The target is a NifU family protein, or possibly one domain of it: MDEVSVAAAVEELRRPLRADGADLVLVRADPRTALVELRLELDGVGCAECILPPERLAEVVADVLRRGIPQEFELVLHDPRIPPA

The starting binder is a nanobody, numbered sequentially along its chain: QVQLVESGGGSVQAGGSLRLSCAASGSISSFNAMAWFRQAPGKGREGVAVIFETTTYADAVKGRFTISQDNAKNTLYLQMNSLKPEDTAMYYCAASRILLSLRQIFDEDFYDYWGQGTQVTVSS

Predicted starting complex, target first:
């Protein structure tokens, strides 16, 4: 997994999120475990319900990352809208 | 690389109907939004109807236009009824893989895939 490709793919997703007052933070990209860990930030969002539901958002994020990252990886996305179990 | 091609435009008298089609060269299921935009001469391009989780219409076309899609045929449709001269414009099919918010559905900057357009002319 290539750190430049990860950063570029995450940046593609940050543009639409920032336009709505949200953001996406790269917490960790670990090439040894092939892990990409992201956190959704909603502090500045005007309408949290306007953003795709958590499951749908995770699907779009995964699709964008798979298009931009040529190697296999596992995705962890932290979404504050998901209540604790 | 997916290509979008519109068809079904033409000339019609006010009160008439037209059905626009937008054929995709590949699967449209990978797009999380599909839309119709239009541009009248001398004006900016504006959103008409969007499928993004649900359907949304511009106020000017509500009740007269219906957007739909057929994933098996990779085709987006716009049924236009009760047409008015003000609907005269070039109509564009657009798609996005990255649209994430309901606030972005009519912002052309978040649609990366566009057809070349089909002309609709409504005479009085």
């Amino acid at each position: 997994m290539d750190e430049v490709s990860v950063a570029a793919a995450v940046e593609e997703l940050r543009r639409p999120l920032r336009a709505d007052g949200a953001d996406l933070v790269l917490v960790r990209a670990d090439p040894r475990t092939a892990l990409v860990e992201l956190r959704l930030e909603l502090d500045g969002v005007g309408c949290a319900e306007c953003i795709l539901p958590p499951e749908r958002l995770a699907e779009v994020v995964a699709d964008v990352l798979r298009r931009g990252i040529p190697q296999e990886f596992e995705l962890v996305l932290h979404d504050p809208r998901i209540p604790p179990a | 690389q997916v290509q979008l091609v519109e068809s079904g435009g033409g000339s019609v008298q006010a009160g008439g109907s037209l059905r626009l089609s937008c054929a995709a060269s590949g699967s449209i299921s990978s797009f999380n939004a599909m839309a119709w935009f239009r541009q009248a001469p001398g004006k900016g391009r504006e959103g008409v109807a969007v499928i993004f989780e649900t359907t949304t219409y511009a106020d000017a076309v509500k009740g007269r236009f219906t957007i739909s899609q057929d994933n098996a045929k990779n085709t987006l449709y716009l049924q236009m009824n009760s047409l008015k001269p003000e609907d005269t414009a070039m109509y564009y099919c657009a798609a996005s893989r990255i649209l994430l918010s309901l606030r972005q559905i009519f912002d052309e900057d978040f649609y990366d895939y566009w057809g070349q357009g089909t002309q609709v002319t409504v005479s009085s």

All structures here are computed models, and every effect on binding is a prediction drawn from them, not a measurement.

Round 1 mutates D to R at position 107 in the binder's CDR3, where the aspartate has no steady contact with the target. Predicted binding is about the same. The arginine only grazes target A19, probably too lightly for the charge reversal to matter. The starting design remains the current lead.

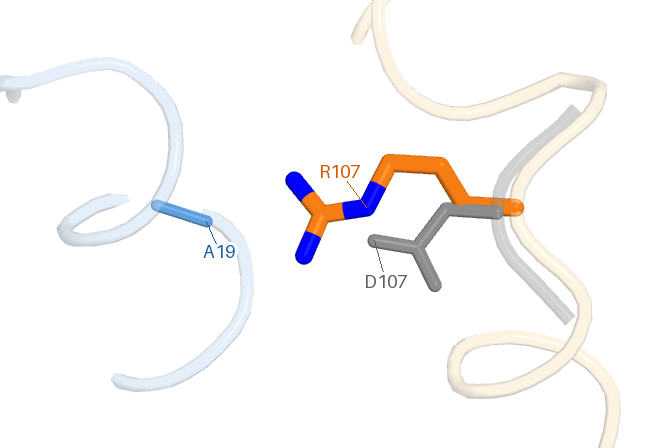
D to R at position 107 beside target A19, with the old side chain gray, the new one orange and target residues blue, as in all close-ups. Throughout, dashed lines are the polar contacts of just the one model drawn; some don't hold up in repeat predictions, and the text doesn't count them.

Round 2 combines N to F at position 32 in CDR1 with L to G at position 102 in CDR3. N32 rests against target V60, while L102 lies against target C50 and shares a backbone hydrogen bond with it. The pair is predicted to weaken binding greatly and is dropped. No reliable pose emerges. Phenylalanine may crowd the site, or glycine may loosen the loop.

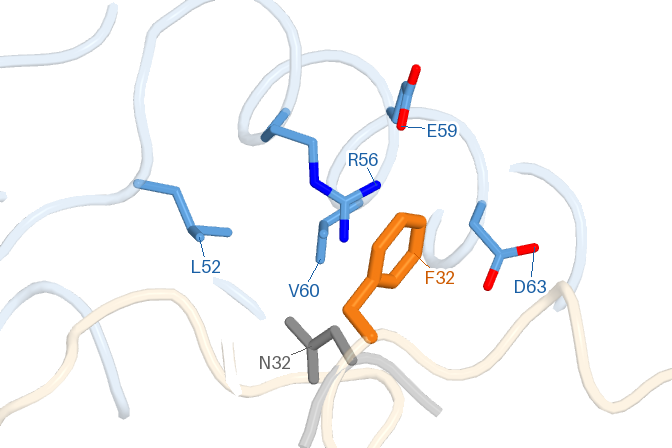
N to F at position 32, with target L52, R56, V60 and D63.

Round 3 changes I to N at position 98 and L to E at position 100, both in CDR3. I98 skims target E12, R15, P16, V64 and R67. L100 nestles among target P16, L17, L57 and V60, and its backbone bonds to that of target L52. Predicted binding falls sharply, and the current lead stays. The placement is uncertain, but burying a charge in that hydrophobic patch would likely be costly, and the asparagine may contribute too.

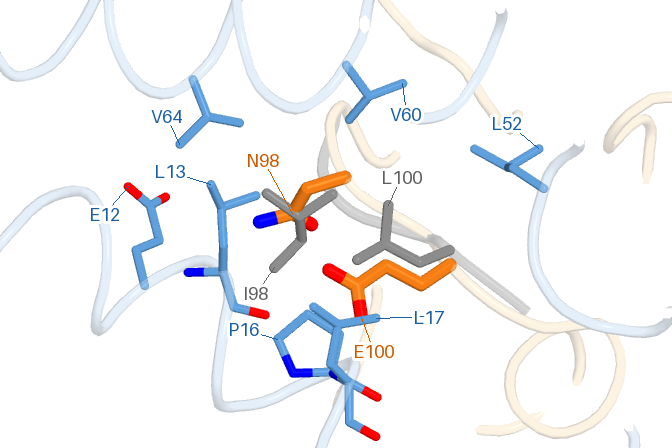
L to E at position 100 and I to N at position 98, overlaid on the earlier pose near target P16, L17, V60 and V64.

Round 4 tries R to K at position 103, a CDR3 residue lying against target D20 and C50. The model predicts little change, so R103 stays. Lysine keeps the same neighbors and the positive charge, which probably makes it an equivalent substitute.

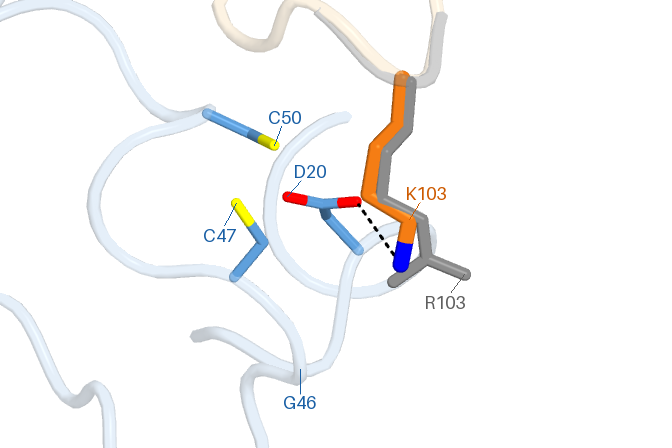
R to K at position 103, with target D20, C47 and C50.

Round 5 pairs L to F at position 100 with F to Y at position 110, also in CDR3. L100 occupies the hydrophobic patch, and F110 covers target R15, P16 and A19. Together they are predicted to weaken binding, and neither is kept. F100 reaches further, to target L13 and V61, while Y110 loses R15. The larger residue may strain the fit, or the hydroxyl may displace the ring at 110.

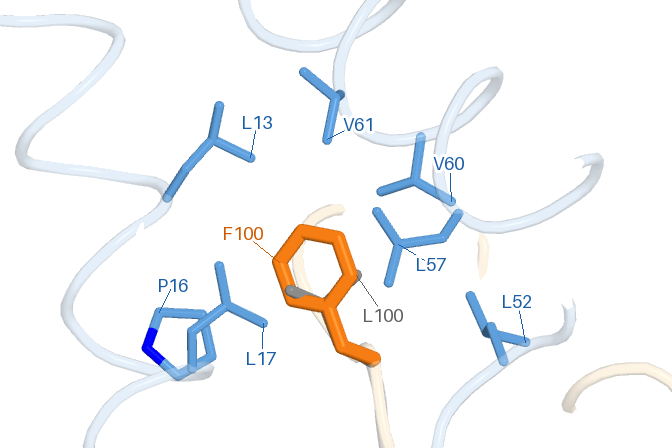
L to F at position 100, among target L13, P16, L17, L57, V60 and V61.

Round 6 makes S to G at position 101 and F to D at position 110. In CDR3, S101 hydrogen-bonds to target D20, and F110 covers target R15, P16 and A19. A large loss of binding is predicted, leaving the current lead in place. The variant cannot be positioned with confidence. Losing either the serine hydroxyl or the aromatic surface could be responsible.

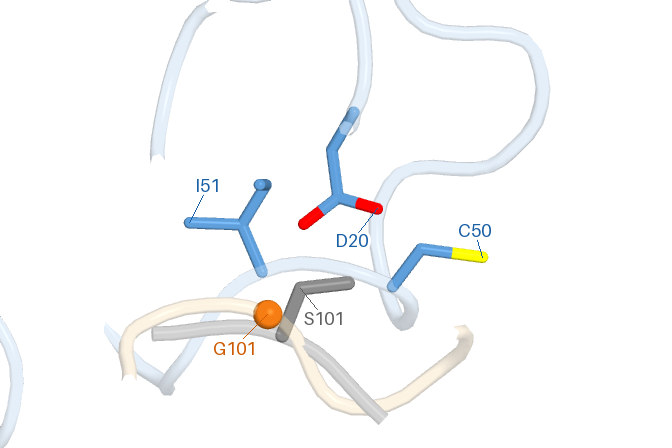
S to G at position 101, with target D20, C50 and I51.

Round 7 introduces L to M at position 99 and S to R at position 101. L99 in CDR3 brushes target L52, and S101 bonds to target D20. This is predicted to weaken binding and is not carried forward. M99 remains peripheral, and R101 forms a salt bridge with D20. Binder I98 gains target V64, but binder Q104 loses its hydrogen bond to target P16, and F110 slips off that proline. The long arginine may be shifting the loop.

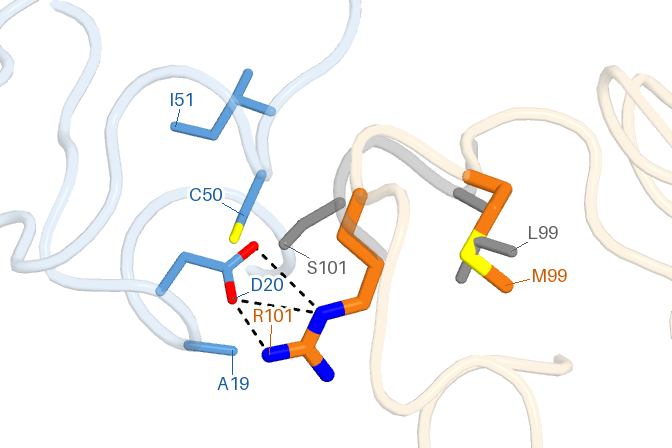
S to R at position 101 and L to M at position 99, with target A19, D20, C50 and I51.

Round 8 mutates L to P at position 102 and D to Q at position 112, both in CDR3. L102 pairs its backbone with target C50, and D112 lightly touches target R15. Binding is predicted to weaken severely, and both are discarded. There is no dependable pose. Proline lacks a backbone NH and could disrupt the pairing with C50, although the glutamine's share is unknown.

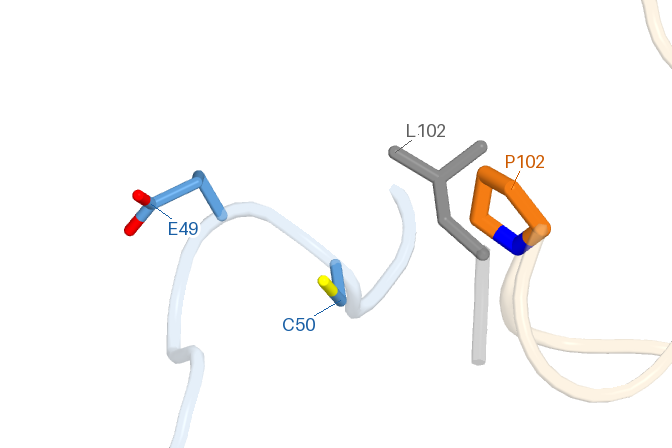
L to P at position 102, with target E49 and C50.

Round 9 tests F to V at position 52 in CDR2, where the ring leans on the target's own L52. Predicted binding hardly moves, and the current lead stands. Valine scarcely reaches that leucine and binder E53 loses it, while binder I98 picks up target V64. The ring seems dispensable, or its loss is offset.

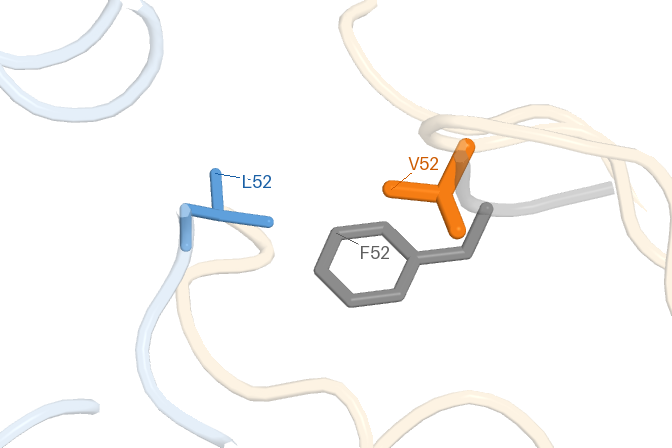
F to V at binder position 52, beside target L52.

Round 10 changes E to Q at position 53 in CDR2. The glutamate touches target L52 and forms a salt bridge with target R56. The mutation is predicted to leave binding roughly unchanged and is not adopted. Q53 keeps L52 but loses the bridge, and binder D112 now sits near the like-charged target E12. The bridge apparently adds little, perhaps because water competes for it.

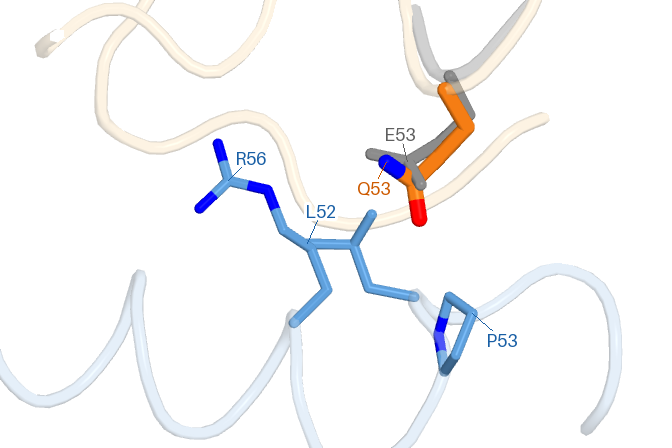
E to Q at position 53, with target L52, P53 and R56.

Round 11 combines R to L at position 97 with D to N at position 112. R97 in CDR3 lies against target R67 despite their shared charge, and D112 grazes target R15. No clear change in binding is predicted, so the current lead holds. L97 still touches R67, and N112 has no steady partner. The repulsion may be mild, or the two effects may cancel.

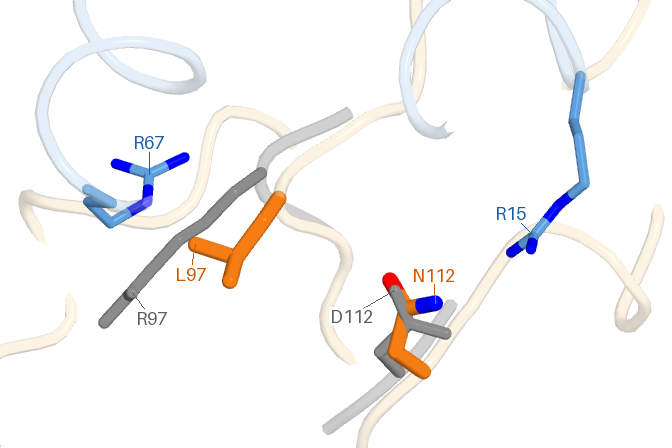
R to L at position 97 and D to N at position 112, with target R15 and R67.

Round 12 makes Q to L at position 104 in CDR3. The glutamine rests on target P16 and hydrogen-bonds to its backbone. The mutation is predicted to strengthen binding, and this variant becomes the current lead. L104 spreads across target P16, A19 and D20. Binder L100 loses target P16 and L57, and D112 lies near target E12. Nonpolar cover of this helix face seems worth more than the hydrogen bond.

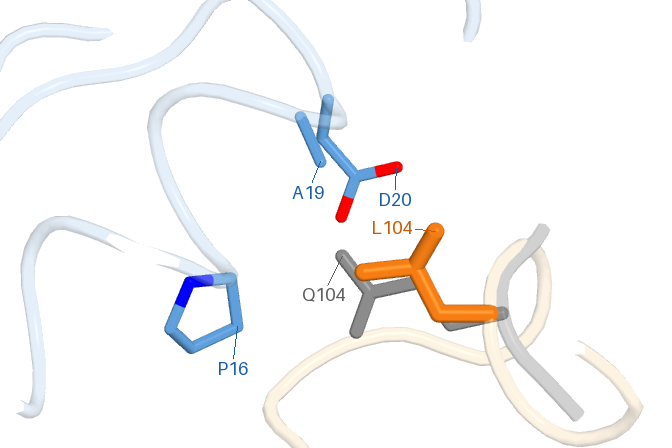
Q to L at position 104, with target P16, A19 and D20.

Round 13 tries L to P at position 100 and L to K at position 102. L100 now touches target L17 and V60 and bonds to the backbone of target L52, while L102 lies against target C50 and bonds to its backbone. Predicted binding strengthens, and both mutations join the current lead. P100 sits against target P16 and L17, and K102 no longer leans on C50, but both backbone bonds survive. Proline may stiffen the loop in a useful shape and lysine may suit a solvent-facing spot, though neither is tested alone.

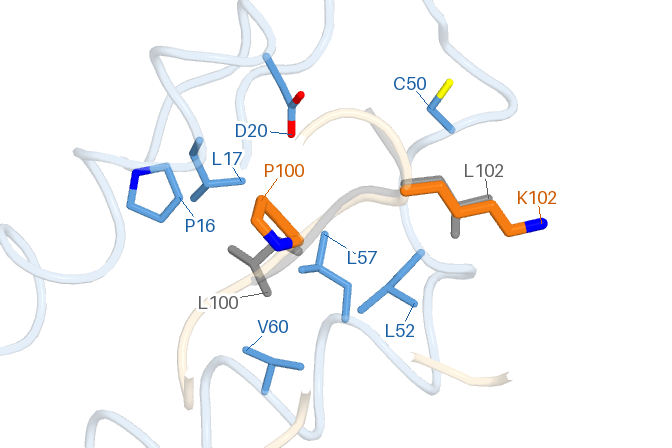
L to P at position 100 and L to K at position 102, with target P16, L17, C50 and L52.

Round 14 pairs R to S at position 103 with D to R at position 107. In the current lead, R103 bonds to the backbone of target A19, forms a salt bridge with target D20 and touches target C50. D107 still has no steady contact. The pair is predicted to strengthen binding and is carried forward. S103 hydrogen-bonds to D20 and keeps C50, while R107 only brushes A19. A compact donor may fit D20 better. Round 1 hints that R107 matters less, but that was in a different background.

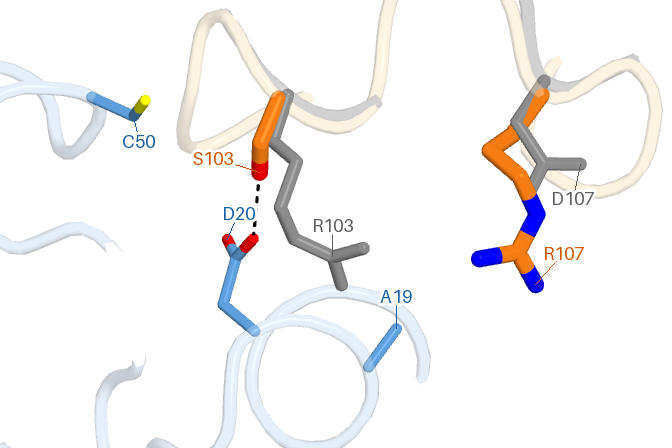
R to S at position 103 and D to R at position 107, with target A19, D20 and C50.

Round 15 mutates N to V at position 32 and F to L at position 110. N32 now just skims target V60, and F110 covers target R15, P16 and A19. Weaker binding is predicted, so the current lead is retained. V32 settles against V60, but L110 holds only P16. Binder I98, S101 and L104 also lose contact with target E12, C50 and P16, respectively. Leucine may be too small to replace the ring, though the valine could contribute.

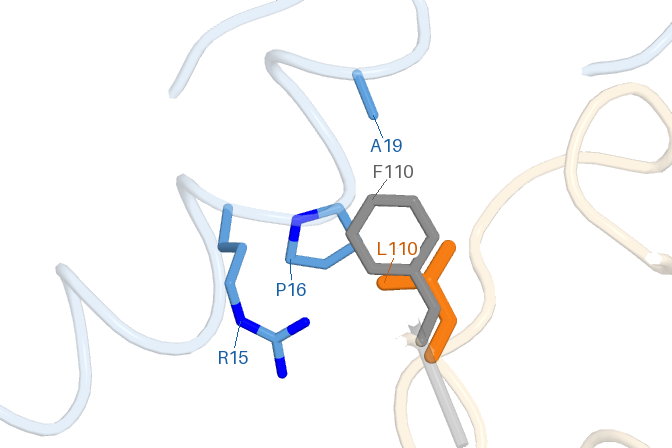
F to L at position 110, with target R15, P16 and A19.

Round 16 tests L to D at position 99, where leucine lightly touches target L52 and V60. This is predicted to weaken binding drastically and is rejected. The model finds no trustworthy pose, and such slight contacts do not explain the size of the loss. A charge may be poorly tolerated beside these nonpolar residues, or the leucine may support the loop's shape.

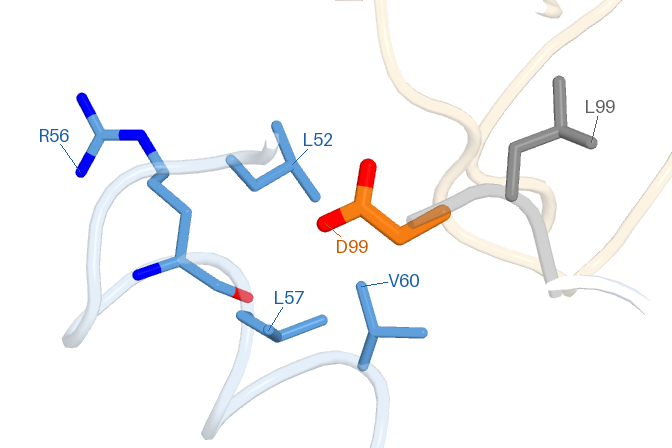
L to D at position 99, overlaid on the earlier pose near target L52, R56, L57 and V60.

Round 17 combines P to N at position 100 with L to G at position 104. P100 meets target P16 and L17 and the backbone of target L52, and L104 covers target P16, A19 and D20. Predicted binding is far weaker, and the current lead stays. N100 keeps the proline's contacts, reaches target L57 and bonds to the backbone of target L13. Binder S101 trades its packing against target C50 for a hydrogen bond to that residue's backbone. G104 has no steady contact. The new bonds probably cannot repay the lost nonpolar cover and added flexibility.

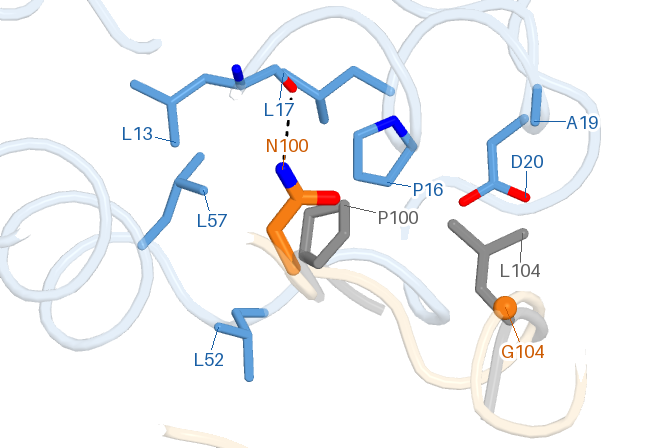
P to N at position 100 and L to G at position 104, with target L13, P16, L17, A19 and D20.

The best design comes from round 14 and carries P100, K102, S103, L104 and R107. It has a confidently modeled interface and is predicted to bind far more strongly than the starting design.

Final sequence: QVQLVESGGGSVQAGGSLRLSCAASGSISSFNAMAWFRQAPGKGREGVAVIFETTTYADAVKGRFTISQDNAKNTLYLQMNSLKPEDTAMYYCAASRILPSKSLIFREDFYDYWGQGTQVTVSS

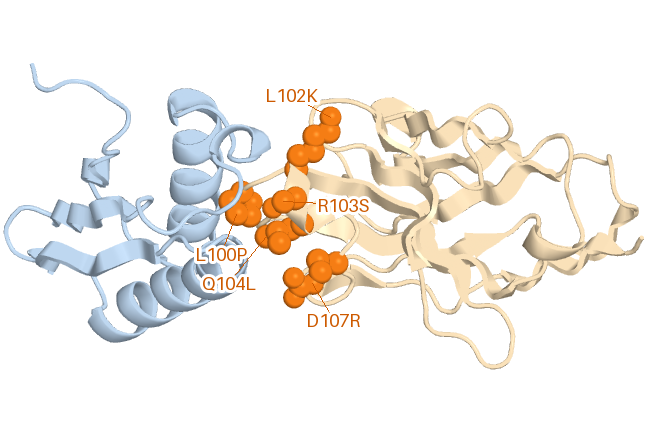
The final complex, with the target pale blue, the binder pale orange and side chains that differ from the start shown as orange spheres.

Against this target, the predictions favor a CDR3 that covers the helix around target P16 and pairs its backbone with target C50 and L52 through binder positions 102 and 100. The helix takes nonpolar side chains: proline or leucine at binder position 100, leucine at 104 and phenylalanine at 110, with I98 alongside. Target D20 is well served by small hydrogen-bond donors, the serines at binder positions 101 and 103. Position 102 accepts lysine with its backbone bond intact. Binder positions 52, 53, 97, 107 and 112 appear more tolerant.

The predictions disfavor aspartate at binder position 99. With less certainty, since these mutations come in pairs, they also argue against polar or aromatic residues at 100, arginine at 101, proline at 102, glycine at 101, 102 or 104, and replacing F110. An added salt bridge or hydrogen bond does not by itself improve predicted binding, which seems to depend more on preserving the loop's shape and nonpolar fit.